The target is the retrotransposon gag domain-containing protein of Solanum verrucosum.

Target sequence: MLAQVVANPVQQGAQAPRTTTHGERVRDFMRMNPPVFHGSKVDEDPQEFIDEVCKILTIMDVGACEKVELAAYQLKGVAQIWFDQWKGEKGNGCVVLWEDFKLAFLNRFFPLEFREAKLVEFMNLK

Starting nanobody, numbered sequentially along the chain: DVQLQASGGGSVQAGGSLRLSCVASQNDSGNFFFGWYRQVPGSQRERVALIHKERTLYAGSVEGRFTISRDNAKNSIYLQMNNLKPEDSAVYYCRAYEDGNYWGQGTQVTVSS

Structure prediction before any mutation:
Amino acid sequence: MLAQVVANPVQQGAQAPRTTTHGERVRDFMRMNPPVFHGSKVDEDPQEFIDEVCKILTIMDVGACEKVELAAYQLKGVAQIWFDQWKGEKGNGCVVLWEDFKLAFLNRFFPLEFREAKLVEFMNLK
Amino acid sequence: DVQLQASGGGSVQAGGSLRLSCVASQNDSGNFFFGWYRQVPGSQRERVALIHKERTLYAGSVEGRFTISRDNAKNSIYLQMNNLKPEDSAVYYCRAYEDGNYWGQGTQVTVSS
Repeated sequence: MLAQVVANPVQQGAQAPRTTTHGERVRDFMRMNPPVFHGSKVDEDPQEFIDEVCKILTIMDVGACEKVELAAYQLKGVAQIWFDQWKGEKGNGCVVLWEDFKLAFLNRFFPLEFREAKLVEFMNLK
Repeated sequence: DVQLQASGGGSVQAGGSLRLSCVASQNDSGNFFFGWYRQVPGSQRERVALIHKERTLYAGSVEGRFTISRDNAKNSIYLQMNNLKPEDSAVYYCRAYEDGNYWGQGTQVTVSS
């Protein structure tokens, strides 16, 4: 039994002071080779993108507001256009939580990924 | 559930070297992120190094002096610490992450002037 008591020593609020700059965290994020997501390519998996990016952001101990900003660097093409519009609808400031971003992203791109996969399966039926 | 056992801490004079080891209880198929962290009393825990597959990341204060590595056959992660400075003194922790987040016990490193 680990009596660190689930100590949740840091309740994730905006508590932990940062010793690195934003530019350094972008560099570090890119060094971990996060996936890229376009939103228009065949065989992109939006769930896999979210899962892998989330793992990298978690191990980097990125703050709540910065998680979405870093993930957005990996959105290209259609996905980038969607993100810019979606974030604009949210207004200014750091009110965008990772869970809100994740739900919106999956709602937008999950049906497209399914339709592309079904088209591939259909083409293989003959 | 992964259990981590860290070792290799000790006391050394400035300029010296130490090698920390962390043994994981579970075979890793290459998906785990591993890291070394350190903490001095009264401060937040600081990320020192990460390794995932063949990618490594270092805090700026230790880059060029510390090297993280792994031995998959032994389920072990190492931190080679060269050119140690008094400001490197801390409790060092290893971390494993994949679907869950797992921490080892701390090992004390003390660097005297």

All structures and binding effects described here are computed rather than measured, so they may be mistaken.

Trial 1. The nanobody's F32, in CDR1, makes no lasting contact with the target. What does F32D do to the starting design, which serves as the first template?

Result: The variant ranks far lower and has no reliable bound pose. Contacts do not explain this, but the phenylalanine may support its loop in a way that a small, charged aspartate cannot.

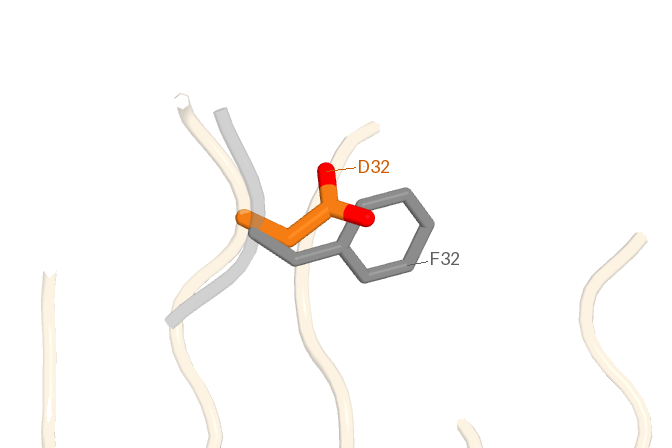
F32D has no target residue close enough to draw; in close-ups the old side chain is gray, the new one orange and target residues blue. Here and below, any dashes link polar atoms that lie close in one sampled model; only those that persist from model to model count as bonds in the text.

Trial 2. In CDR3, Y97 lies against the target's helical residues K55, T58 and I59. How does Y97W fare?

Result: It is predicted to be very harmful, leaving the binding mode uncertain. Tryptophan's double ring may be too bulky for this stretch of helix.

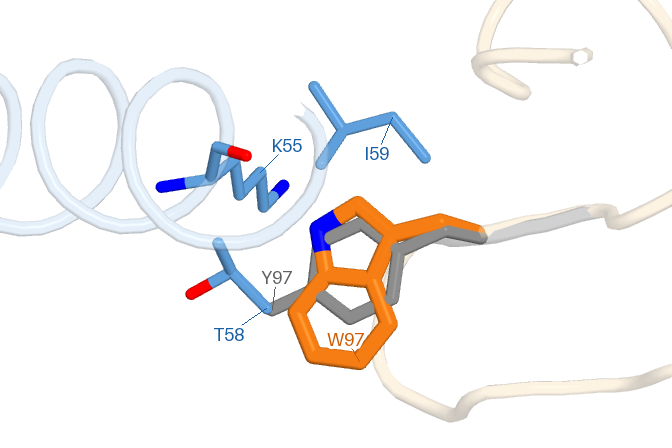
Y97W, overlaid on the template's pose, with target K55, T58 and I59.

Trial 3. R55 in CDR2 rests on target M32 and N33. In CDR3, R95 touches target I59 and forms a salt bridge with D61, while D99 grazes target K55. What follows from R55W, R95I and D99I together?

Result: This is a much poorer predicted binder, with no dependable pose. Replacing charged residues with hydrophobic ones removes the pairing of R95 with D61, though no single mutation can be blamed.

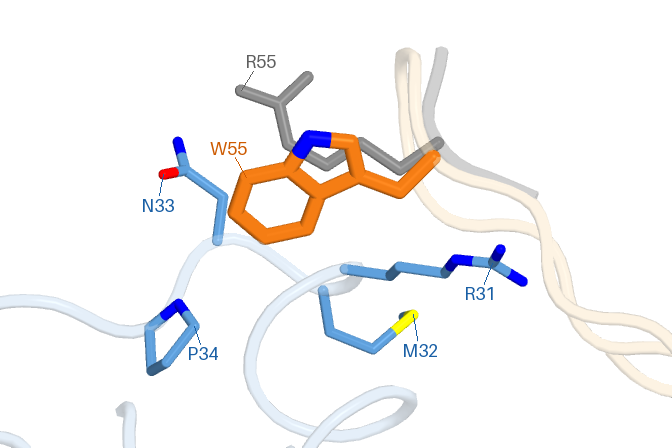
R55W, overlaid on the template's pose, with target R31, M32, N33 and P34.

Trial 4. What happens when R55, lying on target M32 and N33, is shortened by R55S?

Result: The design ranks higher, and R55S enters the template. Serine keeps the M32 contact, although the nanobody's Y37 loses its hydrogen bond to the backbone of target I59. A small, neutral side chain may sit more comfortably than a positive one near the target's R31.

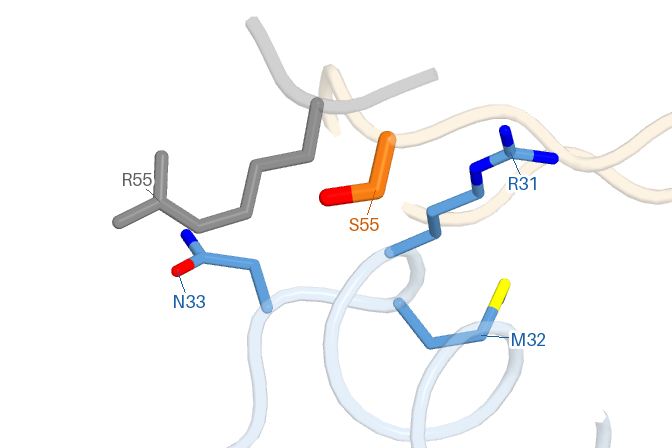
R55S with target R31, M32 and N33.

Trial 5. The template's R95 touches target I59, and its Y97 covers K55, T58 and I59. What is the effect of R95W with Y97M?

Result: The pair is predicted to be harmful. W95 still meets I59, but M97 reaches K55 and I59 without T58. Framework R47 gains a hydrogen bond to the I59 backbone and loses a salt bridge with target D61, while the nanobody's L50 picks up M32. The lost charge pairing and thinner helix coverage may outweigh these gains.

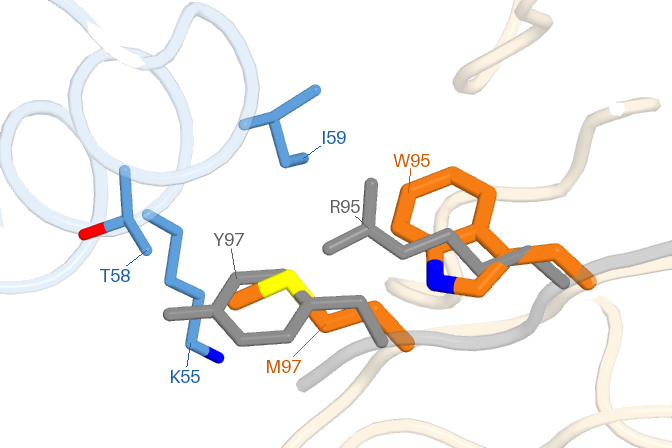
R95W and Y97M with target K55, T58 and I59.

Trial 6. In CDR2, L50 contacts target I59, and L57 lies across D28, R31 and M32 on a target helix. How do L50T and L57F perform?

Result: Together they rank far lower, and no convincing complex emerges. Threonine offers I59 less nonpolar surface, and a rigid ring may fit poorly at 57; either could be responsible.

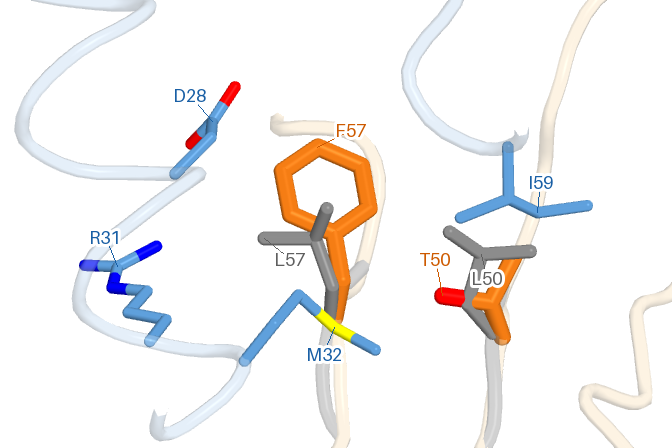
L50T and L57F, overlaid on the template's pose, with target D28, R31, M32 and I59.

Trial 7. Y97 spans target K55, T58 and I59, whereas N101, also in CDR3, has no consistent partner. What comes of Y97H and N101T?

Result: The variant is a far poorer predicted binder. H97 keeps K55 and T58 but loses I59, and T101 only brushes T58. The nanobody's Y37 gains hydrogen bonds to D61 and the I59 backbone, and L50 reaches M32, but R47 loses its salt bridge with D61. Polar histidine may be a poor cover for hydrophobic I59.

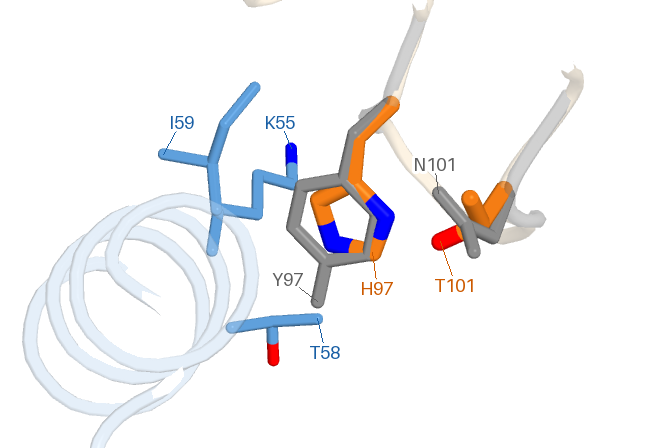
Y97H and N101T with target K55, T58 and I59, the old binder overlaid on the new pose.

Trial 8. F34 in CDR1 has no regular contact with the target, while L57 meets D28, R31 and M32. What do F34L and L57I bring?

Result: They are predicted to be helpful, and both join the template. L34 still has no steady partner, and I57 keeps leucine's contacts. Nearby, the nanobody's H52 now touches M32, S55 hydrogen-bonds to the backbone of R31, and R47 to that of I59. The gain may come from subtly better seating of CDR2, but neither mutation can be credited alone.

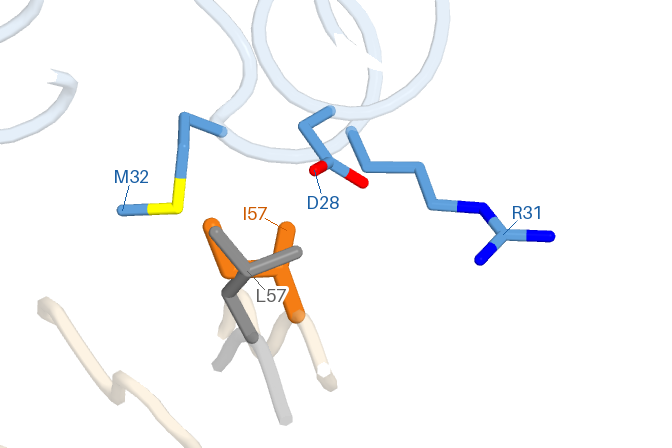
L57I with target D28, R31 and M32.

Trial 9. F33 in CDR1 nestles among target M32, K55, I56 and I59. How does adding a hydroxyl through F33Y affect the design?

Result: It ranks lower. Y33 retains those contacts and adds a hydrogen bond to target E52. However, the nanobody's H52 leaves M32, and Y37 replaces R47 in bonding to the I59 backbone. In this template, accommodating the hydroxyl may cost more than the new bond returns.

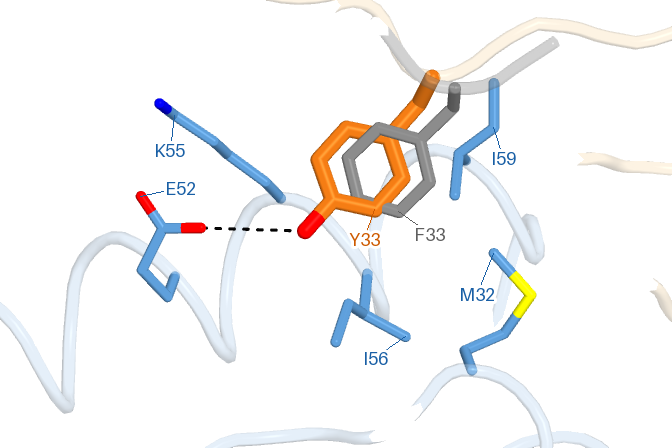
F33Y with target M32, E52, K55, I56 and I59.

Trial 10. L50 touches target M32 and I59, S55 touches M32 and bonds to the R31 backbone, and I57 covers D28, R31 and M32. What results from L50A, S55G and I57L?

Result: The combination is predicted to be very harmful. A50 keeps only I59, L57 keeps only D28, and G55 hardly reaches the target. The pose shifts, and despite new contacts with K55 and I59 elsewhere, the nanobody's F33 loses M32, K55 and I56. Trimming CDR2 probably removes the support around M32 that positions the binder.

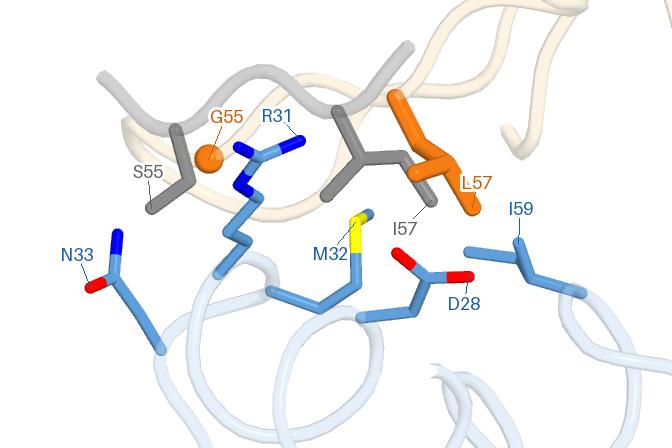
S55G and I57L with target D28, R31, M32, N33 and I59.

Trial 11. L50 sits on target M32 and I59, Y58 in CDR2 skims D28, and E98 in CDR3 skims K55. How does the design respond to L50F, Y58F and E98I?

Result: It ranks much lower and finds no trustworthy pose. Phenylalanine may crowd position 50, and isoleucine removes a negative charge near K55, but these effects cannot be separated.

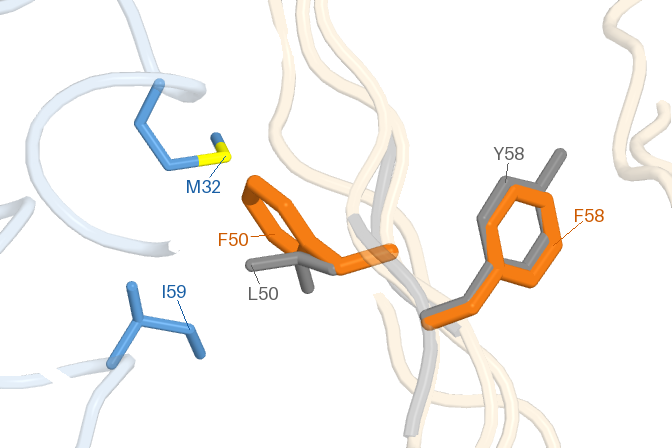
L50F and Y58F, overlaid on the template's pose, with target M32 and I59.

Trial 12. I57 lies on target D28, R31 and M32, Y58 just reaches D28, and Y97 contacts K55, T58 and I59. What about I57Y, Y58F and Y97I?

Result: A far poorer predicted binder emerges, its placement unresolved. As in trial 6, an aromatic ring at 57 is a possible culprit, so this says little about isoleucine at 97.

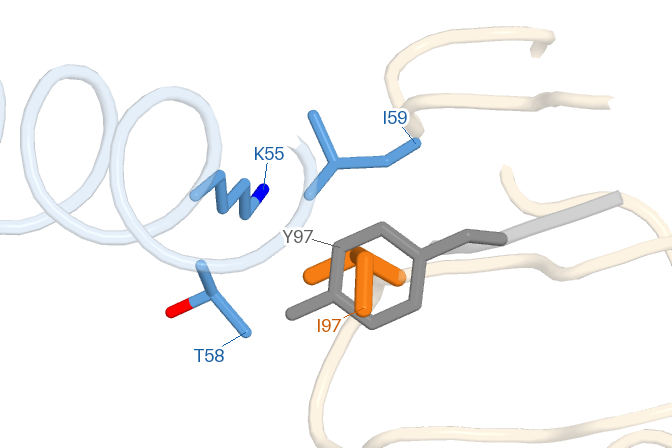
Y97I with target K55, T58 and I59.

Trial 13. With I57 against target D28, R31 and M32, and Y97 against K55, T58 and I59, what do I57L and Y97R do?

Result: The pair ranks far lower, without a credible pose. Leucine served at 57 in earlier templates, so suspicion falls mainly on arginine, which would bring positive charge next to target K55.

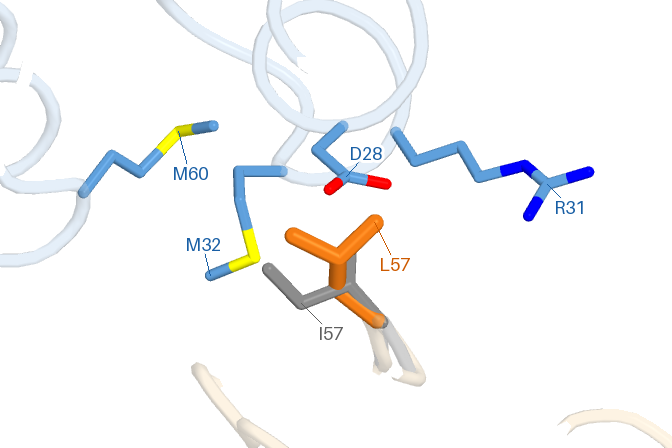
I57L, overlaid on the template's pose, with target D28, R31, M32 and M60.

Trial 14. In CDR2, H52 touches target M32, I57 meets D28, R31 and M32, and Y58 grazes D28. What is the outcome of H52W, I57R and Y58H?

Result: These mutations are predicted to be very harmful, and the binding mode becomes unclear. Larger side chains may crowd M32, and arginine at 57 could be repelled by target R31 despite the nearby D28.

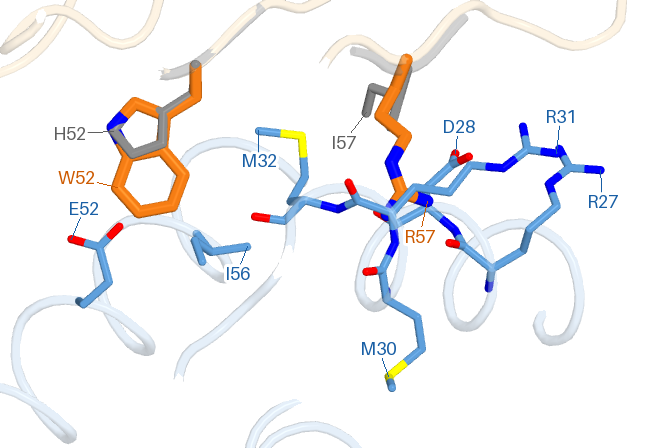
H52W and I57R, overlaid on the template's pose, with nearby target residues including D28, R31, M32, E52 and I56.

Trial 15. E98 makes only glancing contact with target K55. What happens with E98G alone?

Result: The design ranks far lower. G98 has no stable contact, R47 loses its bond to the backbone of target I59, and H52 loses target M32. The slight original contact hardly explains so large a drop; lost charge attraction or a looser CDR3 may matter in this template.

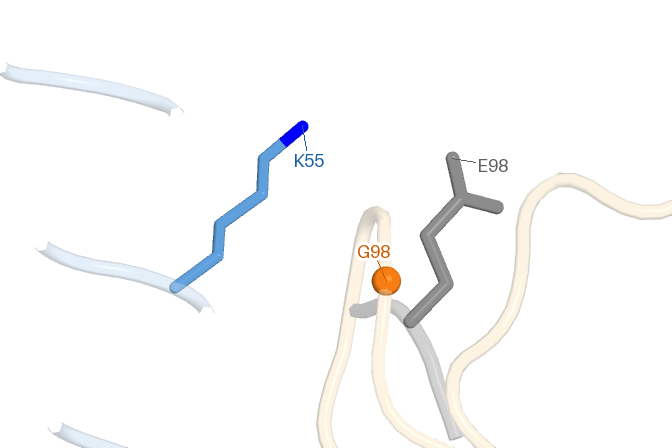
E98G with target K55.

Trial 16. F33 contacts target M32, K55, I56 and I59, Y58 brushes D28, and Y97 rests on K55, T58 and I59. How do F33L, Y58H and Y97S fare?

Result: The variant is a much poorer predicted binder and has no well-defined pose. Shrinking both 33 and 97 plausibly leaves too little nonpolar surface against K55 and I59, though Y58H may contribute.

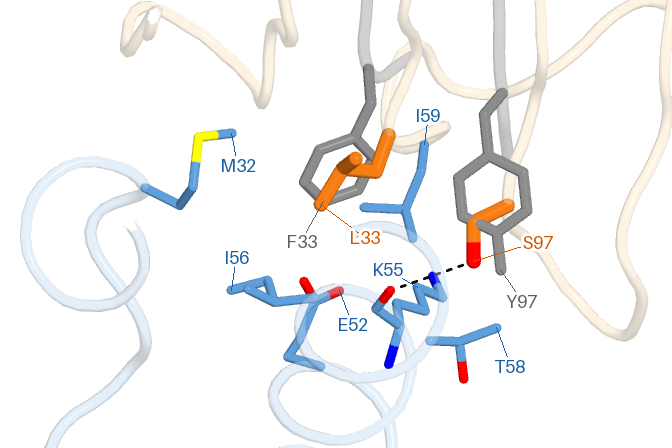
F33L and Y97S with target M32, E52, K55, I56, T58 and I59.

Trial 17. I57 covers target D28, R31 and M32, and Y97 covers K55, T58 and I59. What follows from I57R with Y97H?

Result: This design ranks much lower, with no reliable placement on the target. Both mutations appeared in earlier low-ranking combinations, and each puts a more polar group beside a hydrophobic target residue, M32 or I59.

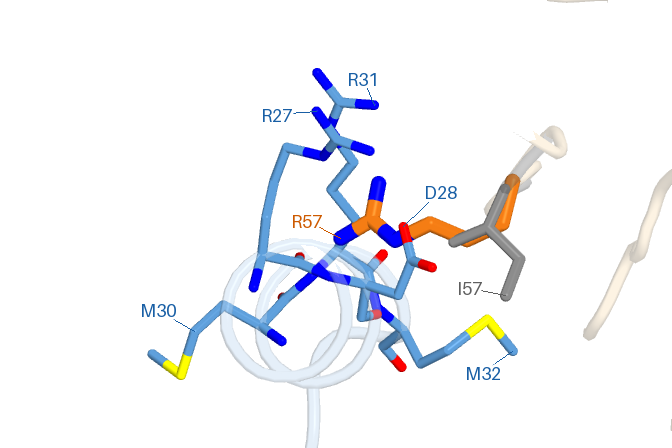
I57R, overlaid on the template's pose, with target R27, D28, M30, R31 and M32.

Trial 18. F33 sits among target M32, K55, I56 and I59, Y97 lies on K55, T58 and I59, and E98 skims K55. What is the effect of F33Y, Y97V and E98G?

Result: The combination is a better predicted binder and becomes the template. Y33 keeps the ring's contacts and hydrogen-bonds to target E52, V97 preserves tyrosine's contacts, and G98 grazes K55. The pose shifts: R47 forms a salt bridge with D28, L50 meets M60, and Y37 takes over the bond to the I59 backbone, while H52 and S55 leave M32. Since F33Y and E98G each ranked lower alone, compact valine may permit a seating that suits them, although Y97V is never tested by itself.

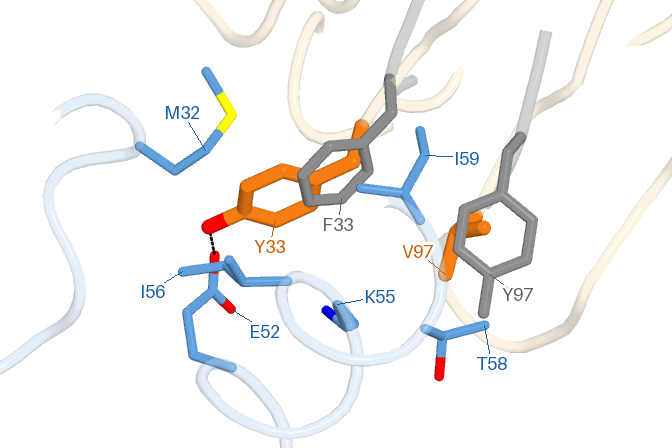
F33Y and Y97V with target M32, E52, K55, I56, T58 and I59.

The best design overall carries F33Y, F34L, R55S, L57I, Y97V and E98G. It ranks far higher than the start, and its interface is predicted with confidence.

Final sequence: DVQLQASGGGSVQAGGSLRLSCVASQNDSGNFYLGWYRQVPGSQRERVALIHKESTIYAGSVEGRFTISRDNAKNSIYLQMNNLKPEDSAVYYCRAVGDGNYWGQGTQVTVSS

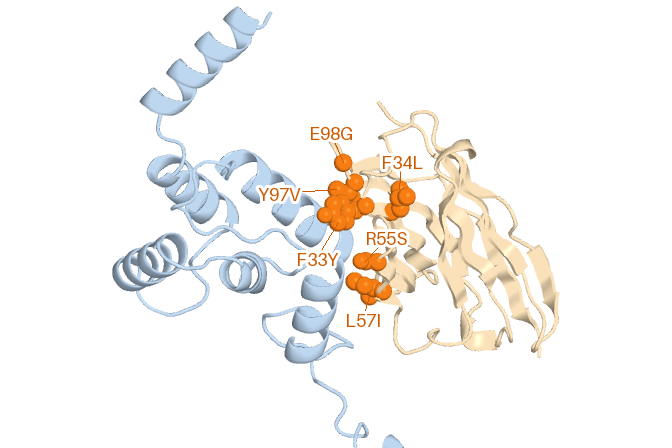
The final complex, with the target pale blue, the binder pale orange and side chains that differ from the start as orange spheres.

The predictions favor a binder that covers the target's helical, hydrophobic patch of M32, I56, I59 and M60. An aromatic ring at nanobody position 33 is central, with tyrosine also reaching target E52. Medium-sized aliphatic residues suit position 50, against I59 and M60, and position 57, against D28, R31 and M32. Valine at 97 covers K55, T58 and I59, but it is favored, like Y33 and G98, only as part of their shared combination.

Around this patch, the predictions favor matched polar partners. Small S55 hydrogen-bonds to target N33 and the R31 backbone, and Y37 to the I59 backbone. The nanobody's R47 pairs with target D28 and bonds to the M60 backbone, while R45 and R95 pair with D61, R95 also bonding to the T58 backbone.

They disfavor aspartate at 32 and tryptophan at 97. On the weaker evidence of combined mutations, they also argue against rings or arginine at 57, histidine, serine or arginine at 97, and shrinking or enlarging L50.